# Designing a minibinder against the acetolactate synthase small subunit

The target is the acetolactate synthase small subunit from Gammaproteobacteria.

Target sequence: MRHIISVLLENESGALSRVAGLFSARSFNIESLSVAPSEDMSASRMTIVTSGSDAVIVQIVKQLDKLIDVIEVSEITSDEHVEREIAFVKIEDKSINKKMMADFSKNEFLKIHKTKNNEIIIECVDSPKKINEFLKSVKKIAVKIVRSGSVGINSN

Starting binder: GKSTIKMTISLVRYRDKDTGEEEFVLNVNITNEERDQHVHISVWSYDLASVEAGLELALAQLRQMKAEAGDDVEVEVEINVREVEVESDQ

The two are predicted to dock like this:
């Protein structure tokens, strides 16, 4: 079962290392982890996407909350929230026919970046489910794929 | 069949030429297409300790994926490191 955990961390040396140690000791799967400075330059916001049982996630949230560097932890999976990921797909021009290009151009969640190397880069900003669907559809012609992992924020 | 794990590591260091202040952006992607597994780790931080922690997490995930894939697994790694000097405008 997929879970989204939002963590607000102090920007202290070793804060992420303590979180990393917790995750490594439990050997649970991380689908993505994204961390960047928050609106307060003394703190960073981390979005963790993981899979596991509800019991395991409750335990992880409790242990995260006990860390001295953690200001706030919430599991936002079932709350009203906004979640987005960005992906870039590089594709050679020769692999794209006119119909595919038209389909890409019609999709409002895709942006096309043409390069001078006979390649295009398709930018996709959407939910992870929609990104996974798109990546699957272009998997055979993709030269390179880069994903950011999710960021999420509850609506409250 | 043989399983292939692909790992891409991208690290960019931005350095302000005038102040010496640094920012780091780490992106790690680890995939095993045969098992439909993917891991994404993204760290934007002002210190290198956070980059080190991100890499430690990535290695832990790689070890776990290798163990789940079994004895016949191949790992391909691509590493891209860039340094960018910027001038302070403000």
């Amino acid at each position: 079962m997929r879970h989204i955990i939002s963590v607000l961390l102090e920007n202290e040396s070793g804060a992420l290392s303590r979180v990393a140690g917790l995750f490594s000791a439990r050997s649970f799967n991380i689908e993505s982890l994204s961390v960047a400075p928050s609106e307060d330059m003394s703190a960073s916001r981390m979005t963790i996407v993981t899979s596991g049982s509800d019991a395991v996630i409750v335990q992880i949230v409790k242990q995260l909350d006990k860390l001295i560097d953690v200001i706030e932890v919430s599991e936002i999976t079932s709350d009203e929230h906004v979640e987005r990921e960005i992906a870039f797909v590089k594709i050679e021009d020769k692999s794209i026919n006119k119909k595919m290009m038209a389909d890409f151009s019609k999709n409002e969640f895709l942006k096309i970046h043409k390069t001078k190397n006979n390649e295009i880069i398709i930018e996709c900003v959407d939910s992870p489910k929609k990104i996974n669907e798109f990546l699957k559809s272009v998997k055979k012609i993709a030269v390179k794929i880069v994903r950011s992992g999710s960021v999420g924020i509850n609506s409250n | 069949g043989k399983s292939t794990i692909k790992m891409t590591i991208s690290l960019v260091r931005y350095r302000d030429k005038d102040t010496g202040e640094e920012e780091f952006v780490l992106n790690v992607n680890i995939t095993n297409e045969e098992r439909d597994q993917h891991v994404h780790i993204s760290v934007w931080s002002y210190d290198l300790a956070s980059v080190e922690a991100g890499l430690e997490l990535a290695l832990a995930q790689l070890r776990q994926m290798k163990a789940e894939a079994g004895d016949d697994v191949e790992v391909e790694v691509e590493i891209n490191v860039r340094e960018v000097e910027v001038e302070s405008d403000q």

All structures and outcomes here are computed predictions rather than measurements.

## Mutant 1

Problem: Is binder Glu33 to Asp predicted to gain affinity?

Solution: No, predicted affinity is about unchanged. Glu33, in a loop, forms a salt bridge with target Lys139, which the shorter Asp hardly reaches. The bridge apparently contributes little, and the starting design remains the running best.

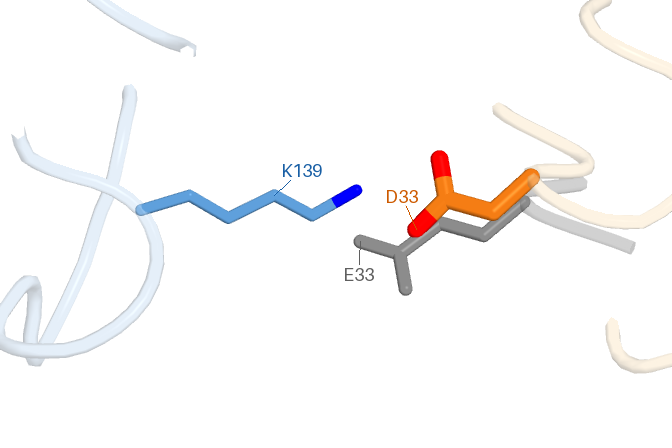
Glu33 to Asp beside target Lys139, with the old side chain gray, the new one orange and target residues blue. Throughout, dashed lines are the polar contacts of just the one model drawn; only those that persist from model to model count as bonds in the text.

## Mutant 2

Problem: If built, would the binder with Ile41 to Glu be expected to beat the running best?

Solution: Probably not; it is predicted to fall far short. Ile41, on strand 3, only grazes target Leu33, yet with Glu the binder cannot be placed reliably. Burying a charge beside a hydrophobic residue may be the cause.

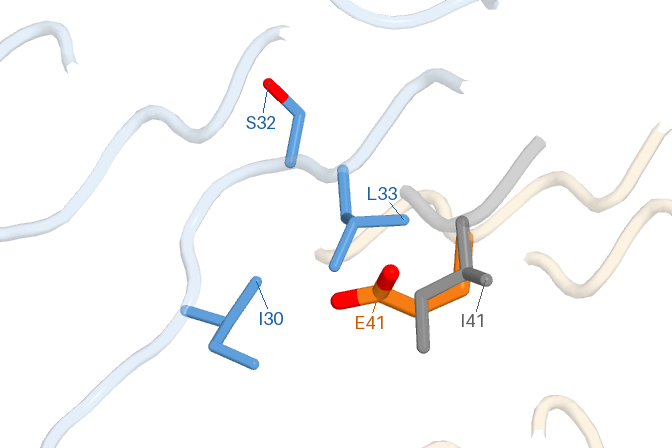
Ile41 to Glu, overlaid on the earlier design's pose, with target Ile30, Ser32 and Leu33.

## Mutant 3

Problem: Would Leu57 to Tyr compromise the binder's predicted hold?

Solution: Yes, the modelled hold weakens severely. Leu57, on helix 1, rests against target Ala20 and Ile30, while the mutant has no dependable docked arrangement. The larger, polar-tipped ring probably does not fit this hydrophobic patch, so Leu stays.

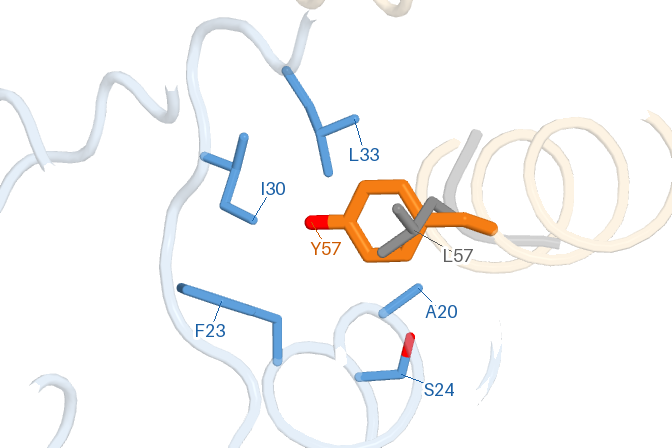
Leu57 to Tyr with target Ala20, Phe23, Ser24, Ile30 and Leu33.

## Mutant 4

Problem: Evaluate binder His40 to Ile: is predicted binding better, worse or equivalent?

Solution: Predicted binding is far better, and this becomes the running best. Both residues, on strand 3, pair their backbone with target Glu31 and Leu33 and lie against Ser32, Arg147 and Gly149. Ile also reaches target Ser148. Nearby, binder Asn27 and Asn29 gain hydrogen bonds to the backbone of target Arg147, with Asn29 also packing against it. A branched, strand-favoring side chain plausibly seats the sheet more snugly.

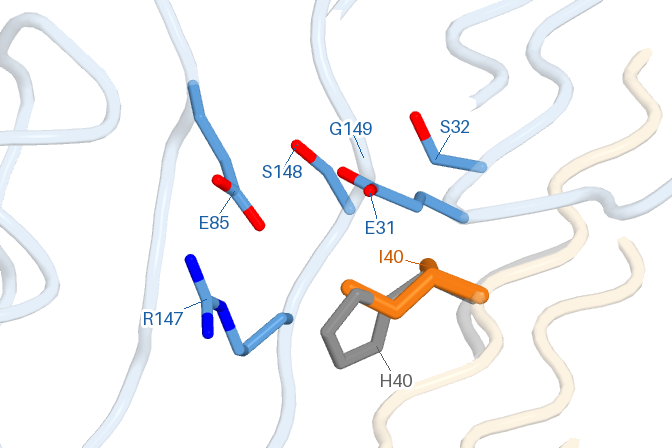
His40 to Ile with target Ser32, Arg147, Ser148 and Gly149.

## Mutant 5

Problem: Would binder Ile40 to Asn with Ala49 to Gly change predicted binding?

Solution: Yes, it is predicted to weaken, and neither replacement is kept. Asn40 preserves the strand pairing and hydrogen-bonds to the backbone of target Arg147 and Gly149, but neither it nor binder Asn29 packs against Arg147. On helix 1, Gly49 largely loses alanine's contact with target Ser13, which binder Asp47 and Ser50 now touch. The new polar contacts may not repay the lost packing, though the two replacements' effects cannot be separated.

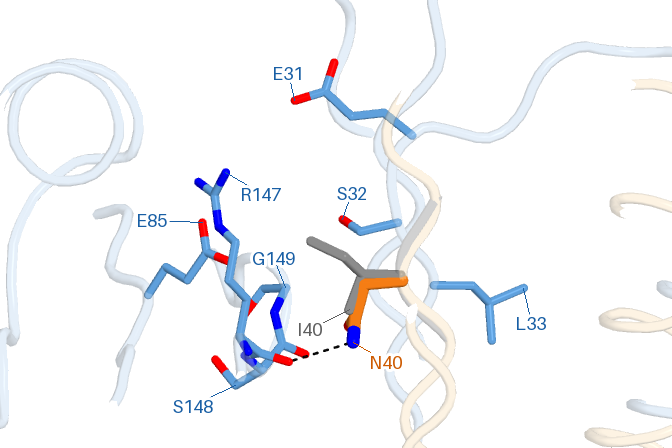
Ile40 to Asn with target Ser32, Arg147, Ser148 and Gly149.

## Mutant 6

Problem: Is binder Val43 to Gly expected to enhance or reduce affinity?

Solution: It is expected to reduce it sharply, so Val stays. Val43, on strand 3, nestles against target Leu16 and Val35; Gly only brushes Val35. Binder Ser42 also loses target Ser34, and binder Ala49 loses target Ser13. Glycine probably leaves a cavity and loosens the strand.

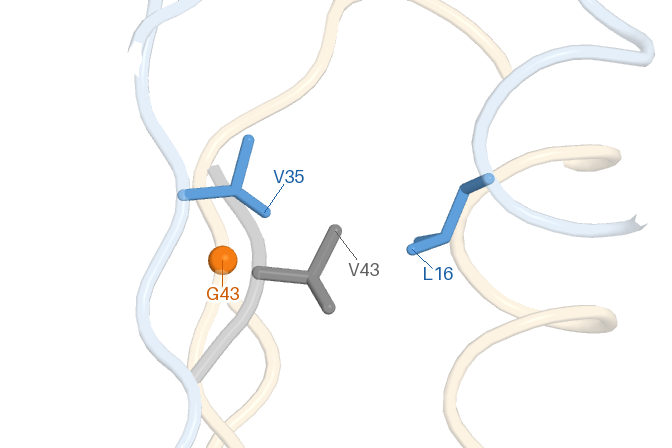
Val43 to Gly with target Leu16 and Val35.

## Mutant 7

Problem: Does binder Asn29 to Val bring a predicted gain in affinity?

Solution: No, computed affinity is about the same, and Asn stays. This strand 2 position gives up packing with target Val146 and Arg147, and its hydrogen bond to the Arg147 backbone. Binder Gln61 gains hydrogen bonds to the backbone of target Phe28 and Ile30, which may compensate.

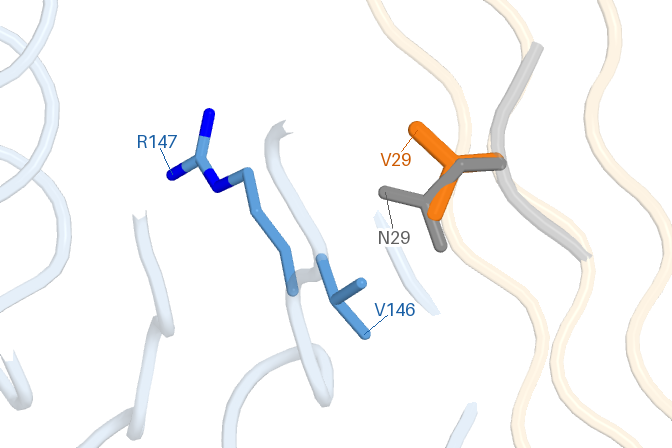
Asn29 to Val with target Val146 and Arg147.

## Mutant 8

Problem: Would a binder built with Tyr46 to Phe and Ala53 to Tyr be expected to outdo the running best?

Solution: Probably not; predicted binding is weaker, and both are dropped. In its loop, Phe46 keeps target Pro37 and adds Met41. On helix 1, Tyr53 touches target Leu16 and Ser17, as Ala did. Binder His38 gains target Arg147, while binder Ala49 loses target Ser13. Bulk at 53 might displace the helix, but the contacts do not settle the cause.

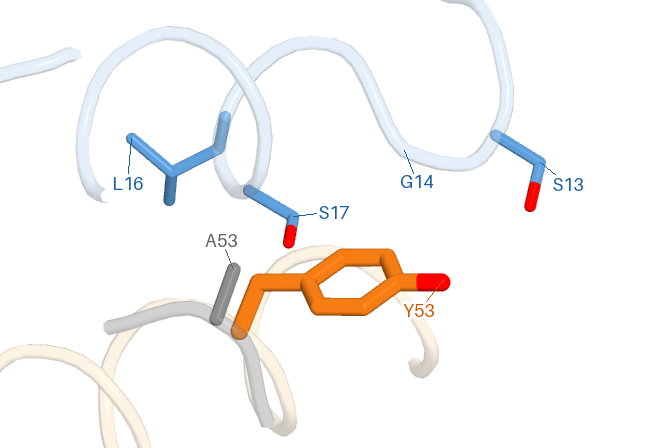
Ala53 to Tyr with target Ser13, Gly14, Leu16 and Ser17.

## Mutant 9

Problem: Would Asn80 to Trp loosen the binder's modelled hold?

Solution: Unlikely; the predicted hold stays about the same. On strand 4, either residue merely skims target Lys144, so the large ring appears to add no useful surface. Binder Ala49 loses target Ser13 at no evident cost. Asn stays.

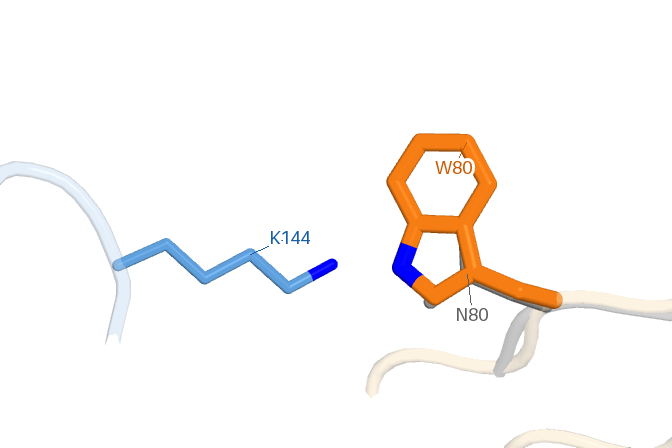
Asn80 to Trp beside target Lys144.

## Mutant 10

Problem: Evaluate binder Glu33 to Asp, now alongside Ile40: better, worse or equivalent?

Solution: Predicted binding is equivalent, and Glu stays. This time Asp keeps the salt bridge to target Lys139, while binder His38 gains target Arg147 and binder Ala49 loses target Ser13. Asp has now tied both with and without the bridge, which suggests that it is dispensable.

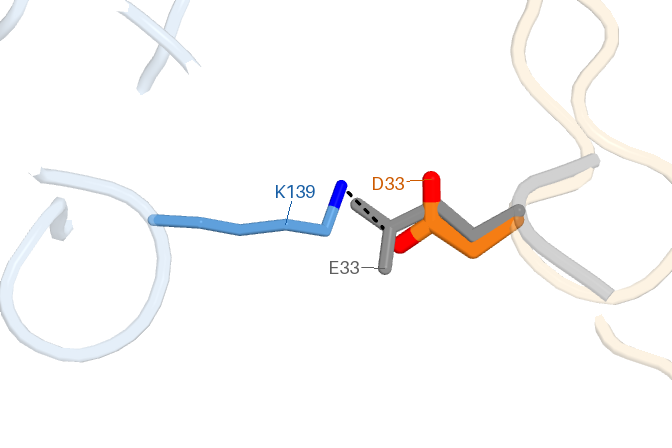
Glu33 to Asp beside target Lys139.

## Mutant 11

Problem: Would binder Asp47 to Ser with Ala53 to Leu alter predicted binding?

Solution: Yes, modelled binding is weaker, so neither is kept. Loop position 47 has no lasting target contact before or after. Leu53 keeps target Leu16 and Ser17 and adds Ser13, but binder Val43 loses Leu16 and binder Ala49 loses Ser13. New hydrogen bonds from binder Ser45 and Ser50 to target Glu12 do not rescue the mutant. Leu may crowd out its neighbors, although it is not tested alone.

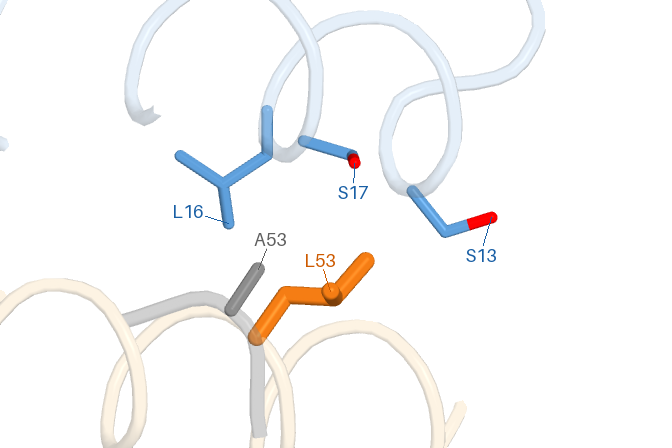
Ala53 to Leu with target Ser13, Leu16 and Ser17.

## Mutant 12

Problem: Is binder Gln61 to Phe expected to raise or lower affinity?

Solution: It is expected to do neither, and Gln stays. On helix 1, Phe keeps contact with target Ile30 and adds Phe23. Among other shifts, binder Leu57 loses target Ile30 and binder Val43 loses target Leu16, while binder Ser45 and Ser50 hydrogen-bond to target Glu12. Gains and losses seem to cancel.

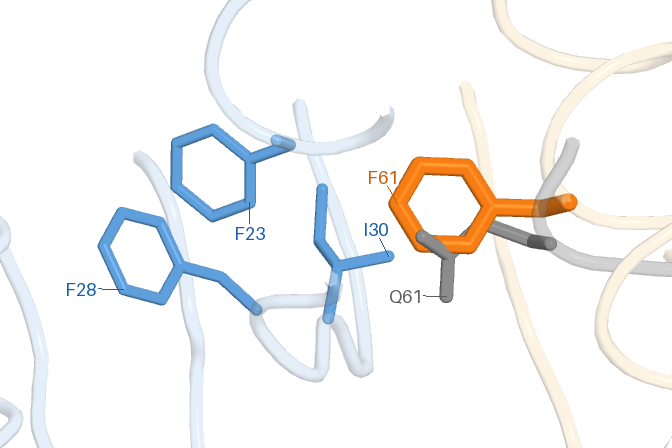
Gln61 to Phe with target Phe23, Phe28 and Ile30.

## Mutant 13

Problem: Is binder Ile40 to Tyr with Ala53 to Leu predicted to improve affinity?

Solution: No, predicted affinity drops steeply, and both are discarded. Tyr40 keeps the strand pairing and target Arg147 but loses Ser32, Ser148 and Gly149. Binder Asn27 and Asn29 lose their hydrogen bonds to Arg147 as well. Leu53 keeps target Leu16 and trades Ser17 for Ala20. The ring may undo the close seating seen with Ile, though Leu53 could share the blame.

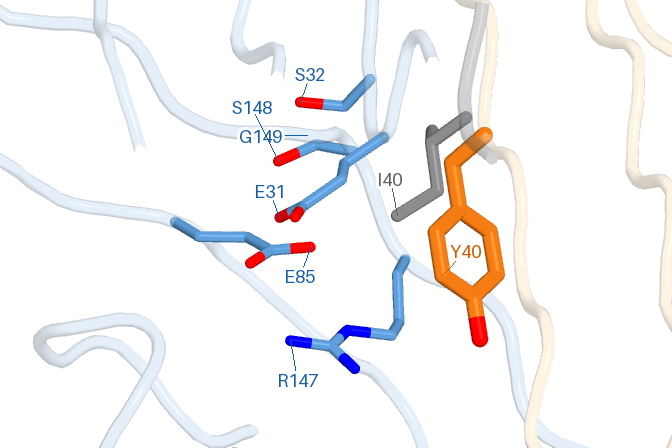
Ile40 to Tyr with target Ser32, Arg147, Ser148 and Gly149.

## Mutant 14

Problem: If built, would the binder with His38 to Tyr and Val39 to Ser be expected to beat the running best?

Solution: Most likely, yes; predicted binding improves, making this the running best. Both old residues, on strand 3, scarcely meet the target. Tyr38 hydrogen-bonds to target Glu31 and lies against Glu31, Asn132 and Arg147, while Ser39 hydrogen-bonds to the backbone of target Ile30. Binder Asp36 gains a salt bridge with target Lys136, and binder Gln61 bonds to the backbone of target Phe28 and Ile30, though binder Leu57 loses Ile30. The hydroxyls appear to suit this polar edge, but credit belongs to the pair.

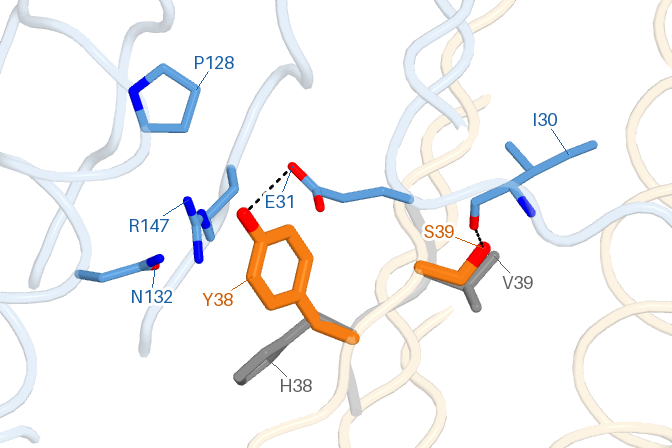
His38 to Tyr and Val39 to Ser with target Ile30, Glu31, Pro128, Asn132 and Arg147.

## Mutant 15

Problem: Would Ala53 to Phe compromise the binder's predicted grip?

Solution: Yes, the predicted grip weakens, so Ala stays. Phe keeps target Leu16, loses Ser17 and reaches Ala20, Leu33 and Met46, while binder Val43 loses Leu16. Here position 53 changes alone, supporting the inference that bulk there disturbs the fit even when it touches more of the target.

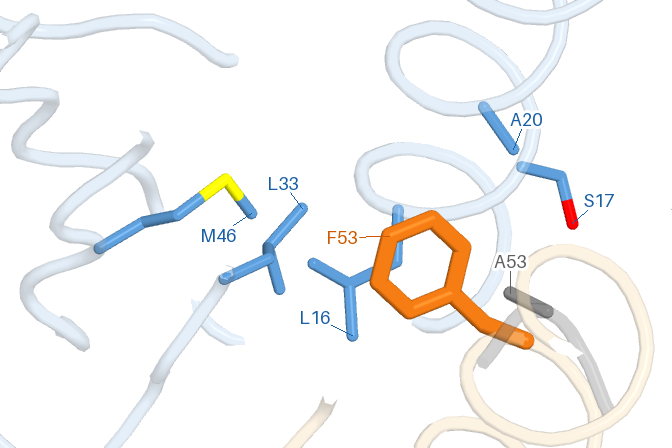
Ala53 to Phe with target Leu16, Ser17, Ala20, Leu33 and Met46.

## What the target wants

The overall best is mutant 14, which carries His38 to Tyr, Val39 to Ser and His40 to Ile. Its interface is confidently modelled, and it is predicted to bind far better than the start.

Final binder: GKSTIKMTISLVRYRDKDTGEEEFVLNVNITNEERDQYSIISVWSYDLASVEAGLELALAQLRQMKAEAGDDVEVEVEINVREVEVESDQ

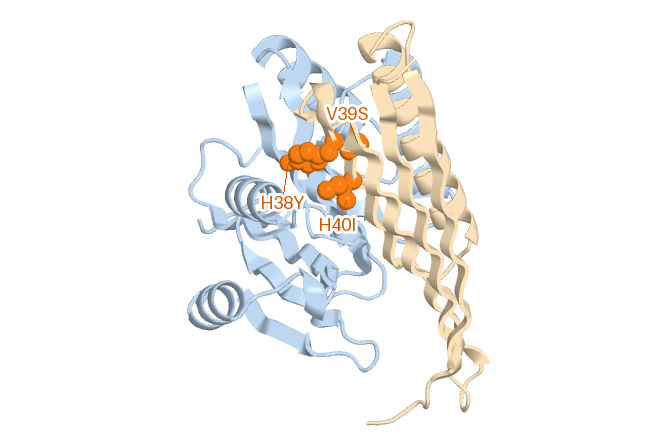
The final complex, with the target pale blue, the binder pale orange and side chains that differ from the start as orange spheres.

The predictions favor a binder strand whose backbone, at positions 40, 42 and 44, pairs with target Glu31, Leu33 and Val35. Along it they favor branched hydrophobic side chains: Ile40 against target Arg147 and Gly149, Ile41 near target Leu33, and Val43 against target Leu16 and Val35. Hydrogen-bonding Tyr38 and Ser39 together extend this contact. On the binder's helix, they favor a small Ala53 against target Leu16 and Ser17, and an aliphatic Leu57 against target Ala20.

They disfavor Glu at binder position 41, Gly at 43, Tyr at 57 and bulk at 53. Asn and Tyr at 40 also look unfavorable, though each appears only with another replacement. The changes tried at 29, 33, 61 and 80 make little predicted difference, so the fit of the central strand and the helix beside it deserves attention first.